# Matching Charge and Grease on a Helical Target Surface

A helix that shows an acidic side chain beside greasy ones, with basic residues close by, sets an antibody a mixed problem. Its loops must cover the nonpolar patches, give the acid a polar partner rather than another acid, and answer the positive charges with negative ones. The target here is the plasmid maintenance system killer protein from a Chitinophagaceae bacterium, and the binder is an antibody Fv. Every structure and every verdict on binding below is computed, with no experiment behind it.

Each step edits the running best, the strongest design so far by prediction. HC and LC mark the binder's heavy and light chains; residues without a chain label belong to the target. Numbering runs sequentially along each chain.

Target sequence: MITSITHKGLRKFYEEGDAALLDNRYLIKLEMIMSALDAITEEKDITALGKNIHKLKGNYEGYWSLNITGNLRMIFKFEKQNILNIDLVDYH

Starting design: VH: QVQLVESGGGVVQPGGSLRLSCAASGFEFSDSYMHWVRQVPGKGLEWVAIISSSTNSKYYADSVQGRFTISRDNSKKTLFLRMNSLRAEDTAVYYCAKDKGIYLVLPYWGQGTLVTVSS VL: DIQMTQSPSTLSASVGDRVTITCRASQGIDDDLAWYQQKPGKAPKLLIYKADSLQSGVPSRFSGSGSGTEFTLTITSLQPEDFATYYCQQFYIGITFGQGTKVEIK

This is the structural model for those sequences.
Amino acid sequence: MITSITHKGLRKFYEEGDAALLDNRYLIKLEMIMSALDAITEEKDITALGKNIHKLKGNYEGYWSLNITGNLRMIFKFEKQNILNIDLVDYH
Amino acid sequence: QVQLVESGGGVVQPGGSLRLSCAASGFEFSDSYMHWVRQVPGKGLEWVAIISSSTNSKYYADSVQGRFTISRDNSKKTLFLRMNSLRAEDTAVYYCAKDKGIYLVLPYWGQGTLVTVSS
Amino acid sequence: DIQMTQSPSTLSASVGDRVTITCRASQGIDDDLAWYQQKPGKAPKLLIYKADSLQSGVPSRFSGSGSGTEFTLTITSLQPEDFATYYCQQFYIGITFGQGTKVEIK
């Protein structure tokens, strides 16, 4: 279950249906991924999402990364049955 | 075992309306993103619409925006496509499809239902 | 819209042949590409997703490769049941399909 969203644009979209702070071209992908994250109850559900998701190391212990595009990733923490701190990160 | 069965196709005049149904079984329907895809005779496949699992968000191809409405009834495990202001170019086999998950790809399809728009 | 162009439109081959089908995108789509097989009177069947990932239940003689704008589907040893039409599909922005490649028996 999703309990926190760090990214302001994602939070407004998820909570209010307001996509003004997101790129319209990726809305369906972002929504689909958020729906899948909300259904997660255990760690194996995360690895079952697909080949583009992996666990982060070091400073991001407990975090996972999912590719949206070649440069855009969604990251989040998994703790006890909850998905926390969902954010979008752009790697340039 | 995933099963999708479309119905409601037929012959209709230009400007007319039609509602397609897709009965789903063998998976948790309420957790799935569902699509309509059509195949026009003499042409390839064209994606038509998708409906979300949780927020009931709906997205359409430009060719049908404003004329078609995708909807679902999760209690009856049924997907719908309401088609209004039909045109000759809407003539196609219409497929119901289940999305794989976080990718927009379609591992499960119904058998299709034929819609013919003819005067 | 992102246009997907397949080549060739039709190809003739014999059982046992190596067959390669190409799909070109009108812009970069990363690896957001899928391949489908369709036989007459049947719905499409998913073969490959994310350019090179084999869908469950699909024989290992099917493989995909490519990224960006150019993608290939390869059948390493053509079987009688592989004579069909093949479609690529992008899912980078929206969903669009290629026009199809028909693989016919020689």

In the starting model, HC CDR2 lies along the helix around E31, HC CDR3 reaches M32, I33 and L49, and the light chain meets K29, K51 and T69.

## Step 1: HC I to K at position 50, HC Y to I at position 59, LC D to W at position 52, LC Y to K at position 92

This variant shows a large loss of predicted affinity, and the running best stays as it is. Before the edits, HC I50 packs on I28, and HC Y59 covers L27 and I28 while hydrogen bonding to E31. LC D52 forms a salt bridge with K51, and LC Y92 rests on T69 with a backbone hydrogen bond to K29. The edited model has no dependable placement on the target, so no new contacts can be read. Losing an acid that faces K51 while adding a lysine near K29 probably hurts, but the edits cannot be separated.

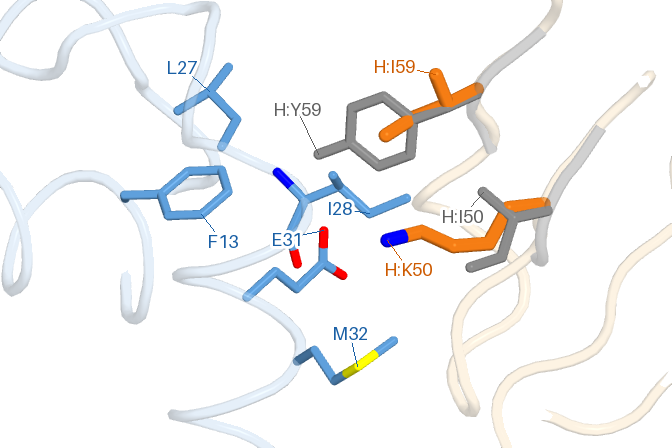
HC Y59I and HC I50K beside target residues F13, L27, I28, E31 and M32, with old side chains in gray, new ones in orange and the target in blue. Only one of the repeated predictions is pictured each time, with dashes for its possible hydrogen bonds; the text counts only contacts that most of the models share.

## Step 2: HC S to D at position 57, LC D to N at position 32

Predicted binding to the target under these edits is impaired, and neither is kept. HC S57, in CDR2, hydrogen bonds to E31; D57 still touches E31 but places a second negative charge beside it. LC D32, in CDR1, has a salt bridge with K29, which N32 replaces with an uncharged hydrogen bond. HC Y33 and HC S54 also lose contacts with S35. Repulsion between the two acids is a likely contributor, though the pair was tried together.

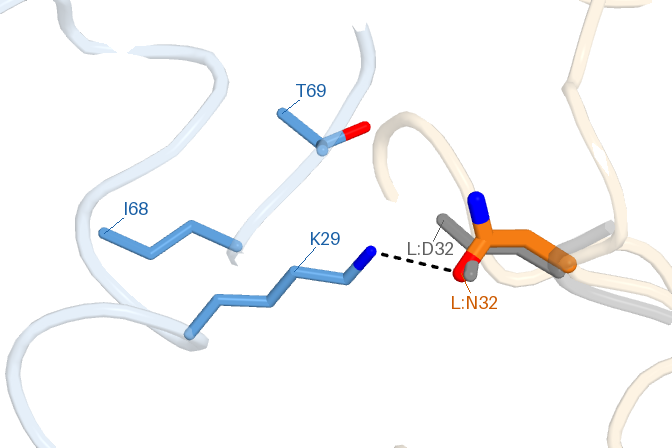
LC D32N beside target residues K29, I68 and T69.

## Step 3: HC Y to N at position 33, HC S to I at position 52

Curator note: with both edits in place, the binder plausibly binds the target better, as modelled, and this variant becomes the running best. HC Y33, in CDR1, packs on E31, M32 and S35 and hydrogen bonds to S35 and the backbone of E31. N33 keeps only a slight touch on M32. In CDR2, S52 gives up a hydrogen bond to E31, while I52 packs against that residue instead, and HC Y59 now packs on E31 too. The contacts don't plainly explain a gain that comes with fewer polar links, nor show which edit matters.

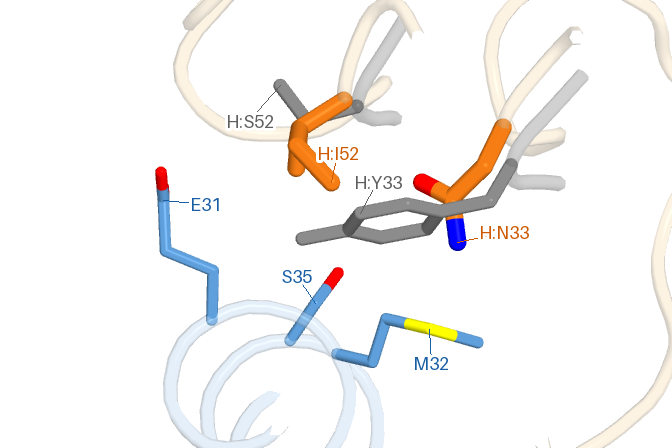
HC Y33N and HC S52I beside target residues E31, M32 and S35.

## Step 4: LC K to P at position 50, LC Y to D at position 92

Predicted affinity is at parity, so the running best is unchanged. In CDR2, LC P50 packs on K51 much as K50 does. In CDR3, LC D92 keeps the backbone hydrogen bond to K29 and the packing on T69, then adds a salt bridge with K29 and a hydrogen bond to T69. Meanwhile HC Y103 loses its hydrogen bond to the backbone of K51. That loss may offset the new charge pairing.

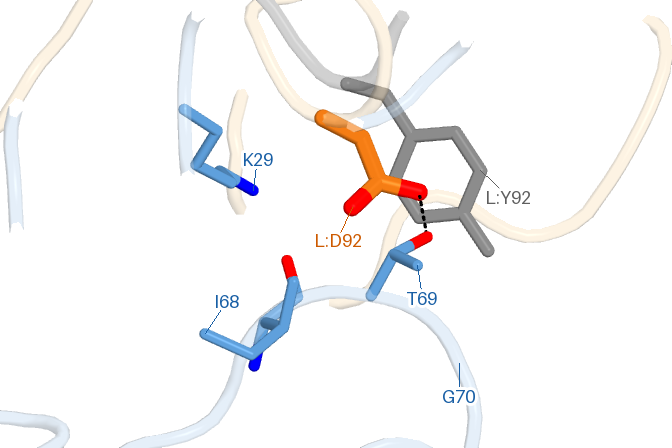
LC Y92D beside target residues K29, I68, T69 and G70.

## Step 5: HC T to D at position 55, HC Y to R at position 59, LC D to T at position 30, LC F to E at position 91

Binding to the target with these edits is predicted to be impaired, and they are set aside. HC R59 still packs on L27 and I28 and gains a salt bridge with E31, but D55 replaces a hydrogen bond to E31 with a nearby like charge. LC T30 packs on G70 instead of hydrogen bonding to its backbone, and LC E91 forms a salt bridge with K29. Elsewhere, LC D32 gives up K29 for T69 and G70, LC K50 shifts from K51 to N67, and LC D52 loses its salt bridge with K51. The new charge pairs seem to come at the expense of old ones.

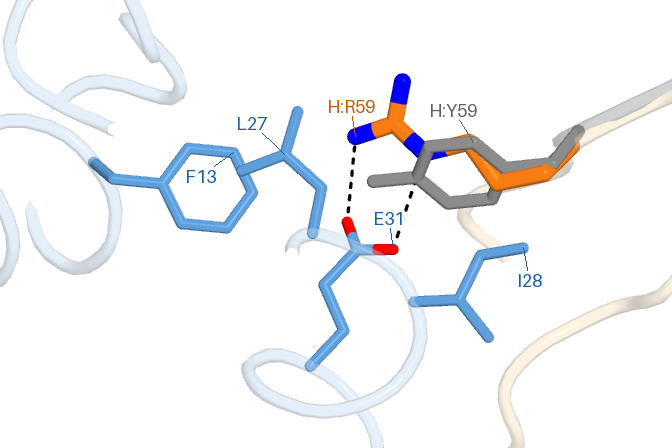
HC Y59R beside target residues F13, L27, I28 and E31.

## Step 6: HC S to Q at position 54, HC T to N at position 55

Curator note: with these CDR2 edits in place, the binder plausibly binds the target the same, by prediction, and the running best stands. S54 hydrogen bonds to S35; the longer Q54 packs on S35 and reaches Y14, adding packing and a hydrogen bond there. N55 keeps the hydrogen bond to E31 that T55 makes. Parity is plausible because both replacements are polar and uncharged.

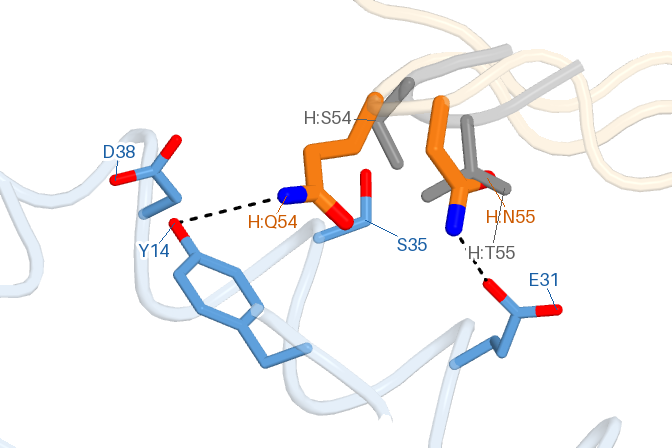
HC S54Q and HC T55N beside target residues Y14, E31, S35 and D38.

## Step 7: HC Y to S at position 59, LC I to V at position 93

The variant shows a loss of predicted affinity and is not carried forward. HC Y59, in CDR2, packs on L27, I28 and E31 and hydrogen bonds to E31; S59 retains only packing on I28. In LC CDR3, V93 rests on R25 and Y26 just as I93 does. The contact changes point to serine being too small to replace tyrosine, although the edits were not tested apart.

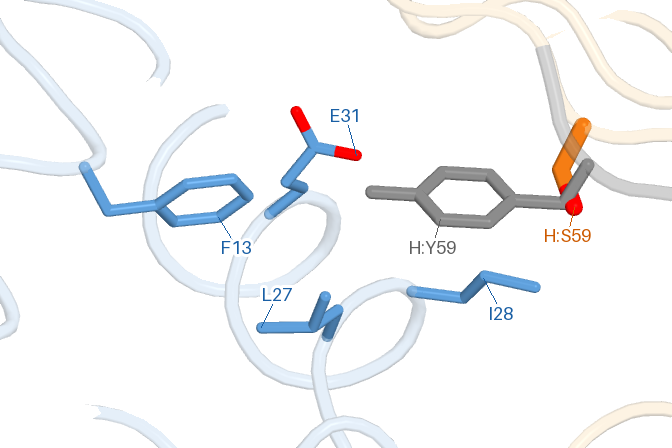
HC Y59S beside target residues F13, L27, I28 and E31.

## Step 8: HC I to L at position 102, LC Y to R at position 92

Predicted binding to the target is impaired under these edits, and the running best remains. HC L102, in CDR3, packs on I33 and L49 exactly as I102 does. LC R92 still packs on T69 but loses the backbone hydrogen bond to K29. A positive side chain near K29 is a reasonable suspect, though leucine's share is unknown.

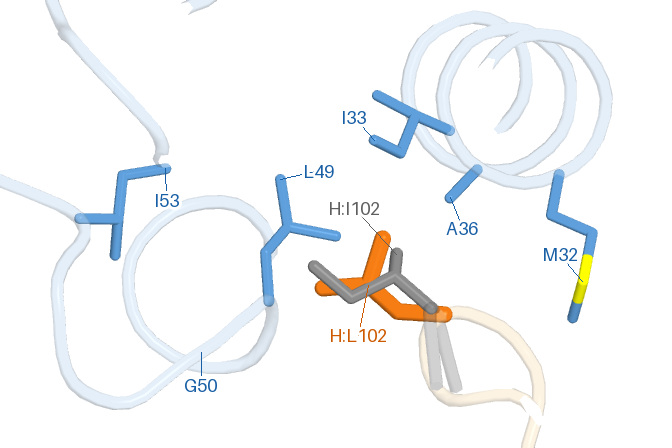
HC I102L beside target residues M32, I33, A36, L49, G50 and I53.

## Step 9: HC I to L at position 102, LC I to W at position 93

Curator note: with this pair in place, the binder plausibly binds the target worse, as computed, so neither edit is kept. Both new side chains pack on the same residues as the old: HC L102 on I33 and L49, LC W93 on R25 and Y26. The losses lie elsewhere in HC CDR3, where D99 leaves M32 and Y103 leaves G50 and the backbone of K51. The much bulkier tryptophan may disturb the fit, but the contacts don't prove it.

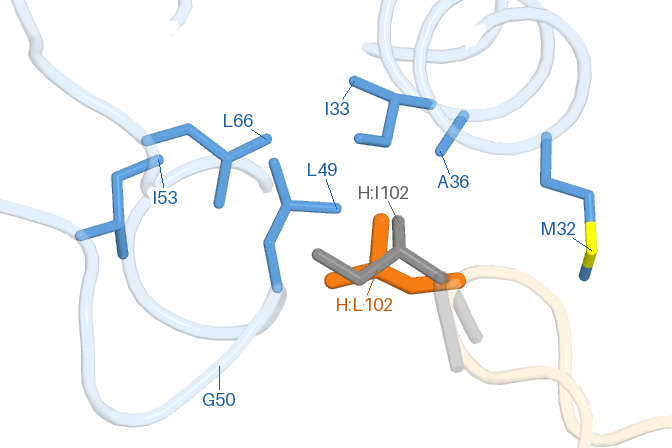
HC I102L beside target residues M32, I33, A36, L49, G50, I53 and L66.

## Step 10: HC Y to T at position 103, LC Y to W at position 92

The result is a loss of predicted affinity, and the running best holds. HC Y103 packs on G50 and hydrogen bonds to the backbone of K51; T103, probably too short to do the same, only grazes M32. LC W92 packs on I68 and T69 but drops the backbone hydrogen bond to K29. LC D31 gains a salt bridge with K51, while HC D99, LC D30 and LC K50 lose contacts with M32, G70 and K51 respectively.

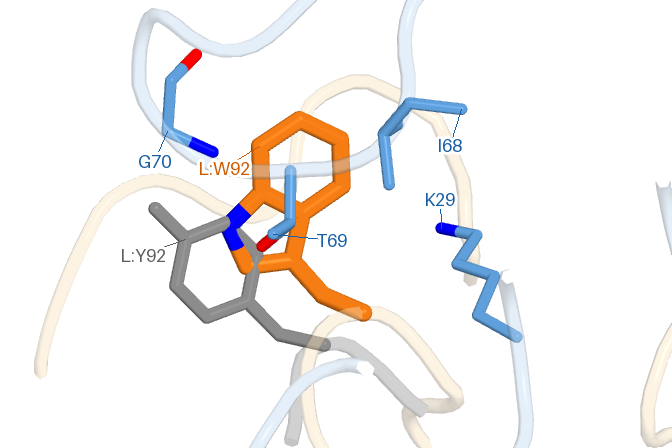
LC Y92W beside target residues K29, I68, T69 and G70.

## Step 11: HC L to P at position 104, LC I to V at position 93

Predicted binding to the target is improved under these edits, and the variant becomes the running best. HC L104, in CDR3, packs on I28 and M32; P104 keeps only M32. LC V93 still packs on R25 and Y26. The contacts don't account for the gain. Proline's stiffness could help hold the loop in shape, but that is only a possibility, and the edits came together.

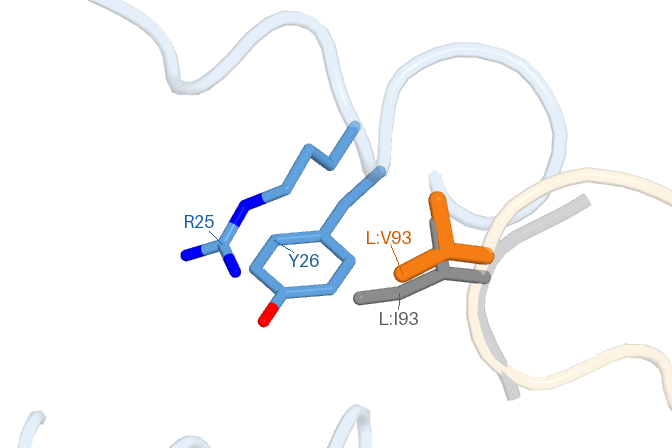
LC I93V beside target residues R25 and Y26.

## Step 12: HC Y to K at position 103, LC D to W at position 52

Curator note: with these edits in place, the binder plausibly binds the target much worse, by prediction, and both are dropped. HC K103 loses the hydrogen bond to the backbone of K51 and only brushes M32, L49 and G50. LC W52, in CDR2, makes no steady contact, so the salt bridge between D52 and K51 is gone. Adding a positive charge near K51 while removing its acidic partner is a likely cause.

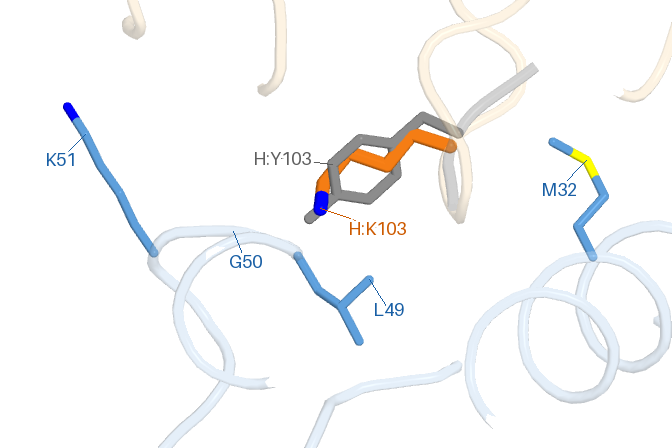
HC Y103K beside target residues M32, L49, G50 and K51.

## Step 13: HC S to A at position 53, HC G to Q at position 101, HC L to F at position 106, LC Y to H at position 92

The variant shows a gain in predicted affinity and becomes the running best. In HC CDR2, A53 loses the hydrogen bond that S53 makes to S35, but neighboring S54 adds a backbone hydrogen bond to S35. In HC CDR3, Q101 makes only light contact with M32, A48 and L49, much like G101, and position 106 has no steady contact before or after. LC H92 keeps both the packing on T69 and the backbone hydrogen bond to K29, while LC V93 lets go of Y26. No single edit can claim the gain.

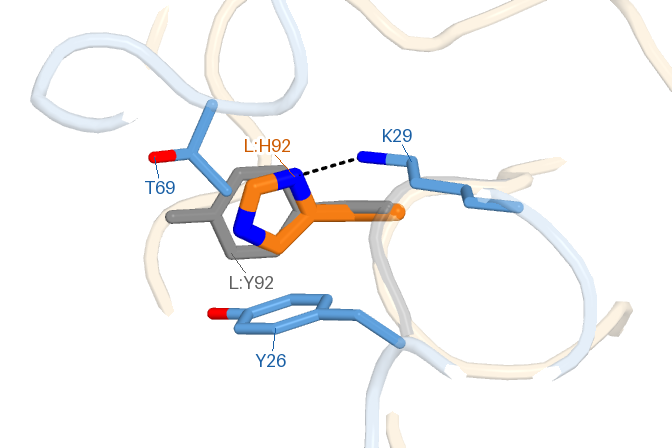
LC Y92H beside target residues Y26, K29 and T69.

## Step 14: HC N to G at position 33, HC S to K at position 54, HC K to H at position 100, HC Y to M at position 103

Binding to the target under these edits is predicted to be impaired, and the running best is unchanged. G33 loses the light touch N33 has on M32 and S35. S54 packs on S35 and hydrogen bonds to it; K54 merely skims S35, D38 and A39. H100 gains a faint contact with L49, and M103 gives up both G50 and the backbone of K51. HC A53 and LC F91 gain backbone hydrogen bonds to S35 and K29, but HC Y59 and LC K50 lose packing on E31 and K51. Methionine's lack of a hydrogen-bonding group probably matters, among other changes.

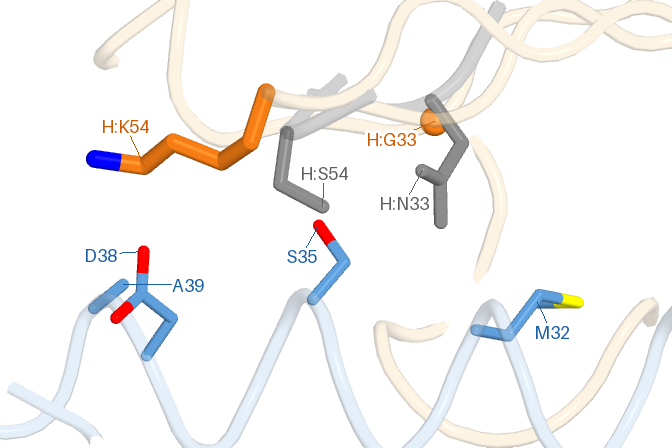
HC S54K and HC N33G beside target residues M32, S35, D38 and A39.

## Step 15: HC I to R at position 50, HC T to Q at position 55

Curator note: with both CDR2 edits in place, the binder plausibly binds the target much worse, as modelled, and neither is kept. I50 packs on M32, whereas R50 packs on I28. T55 hydrogen bonds to E31, whereas Q55 turns to the backbone of Y14. HC Y59, HC D99 and LC H92 also lose packing on L27, M32 and T69. A charged side chain probably suits this greasy spot poorly, though the loss of the E31 contact may contribute.

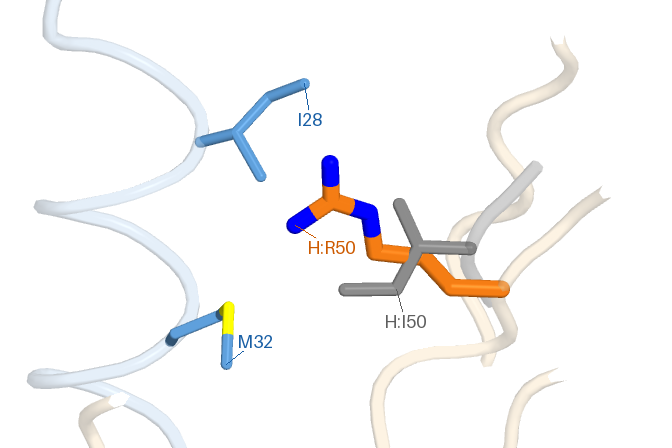
HC I50R beside target residues I28 and M32.

## The overall best

The best design by prediction is the one reached in step 13, with a large predicted improvement over the start. It combines HC Y33N, S52I, S53A, G101Q, L104P and L106F with LC Y92H and I93V.

Final design: VH: QVQLVESGGGVVQPGGSLRLSCAASGFEFSDSNMHWVRQVPGKGLEWVAIIIASTNSKYYADSVQGRFTISRDNSKKTLFLRMNSLRAEDTAVYYCAKDKQIYPVFPYWGQGTLVTVSS VL: DIQMTQSPSTLSASVGDRVTITCRASQGIDDDLAWYQQKPGKAPKLLIYKADSLQSGVPSRFSGSGSGTEFTLTITSLQPEDFATYYCQQFHVGITFGQGTKVEIK

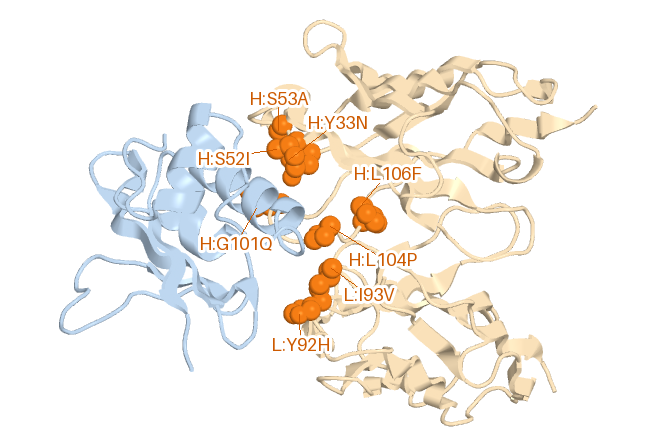
The whole final complex, with the target in pale blue, the binder in pale orange and the side chains that differ from the start as orange spheres.

## What this target wants from a binder

Around E31, the predictions favor neutral, hydrogen-bonding side chains at HC 55 and 57. Aspartate at either appears only in weaker variants, while asparagine at 55 is tolerated. HC 59 favors tyrosine, which covers L27 and I28 while bonding to E31; isoleucine, arginine and serine all accompany losses.

Facing I28 and M32, HC 50 favors a nonpolar residue, since lysine and arginine both accompany large losses. Isoleucine at 52 and proline at 104 arrive with gains, but never alone. At HC 102, isoleucine looks safer than leucine, though the contacts don't say why. HC 103 favors tyrosine: threonine, lysine and methionine all lose the backbone of K51.

On the light chain, the predictions favor acids facing the target's lysines: D32 toward K29 and D52 toward K51. Tryptophan at 52 accompanies a large loss both times. Position 92 works with a side chain that rests on T69 and leaves the backbone bond to K29 intact, as tyrosine, histidine and aspartate do. Lysine, arginine and tryptophan there go with losses. At 93, valine appears in both a gain and a loss, so it seems acceptable rather than decisive.

Most edits were tested in company, so these are leanings rather than rules. Whether any of these designs truly binds remains unknown.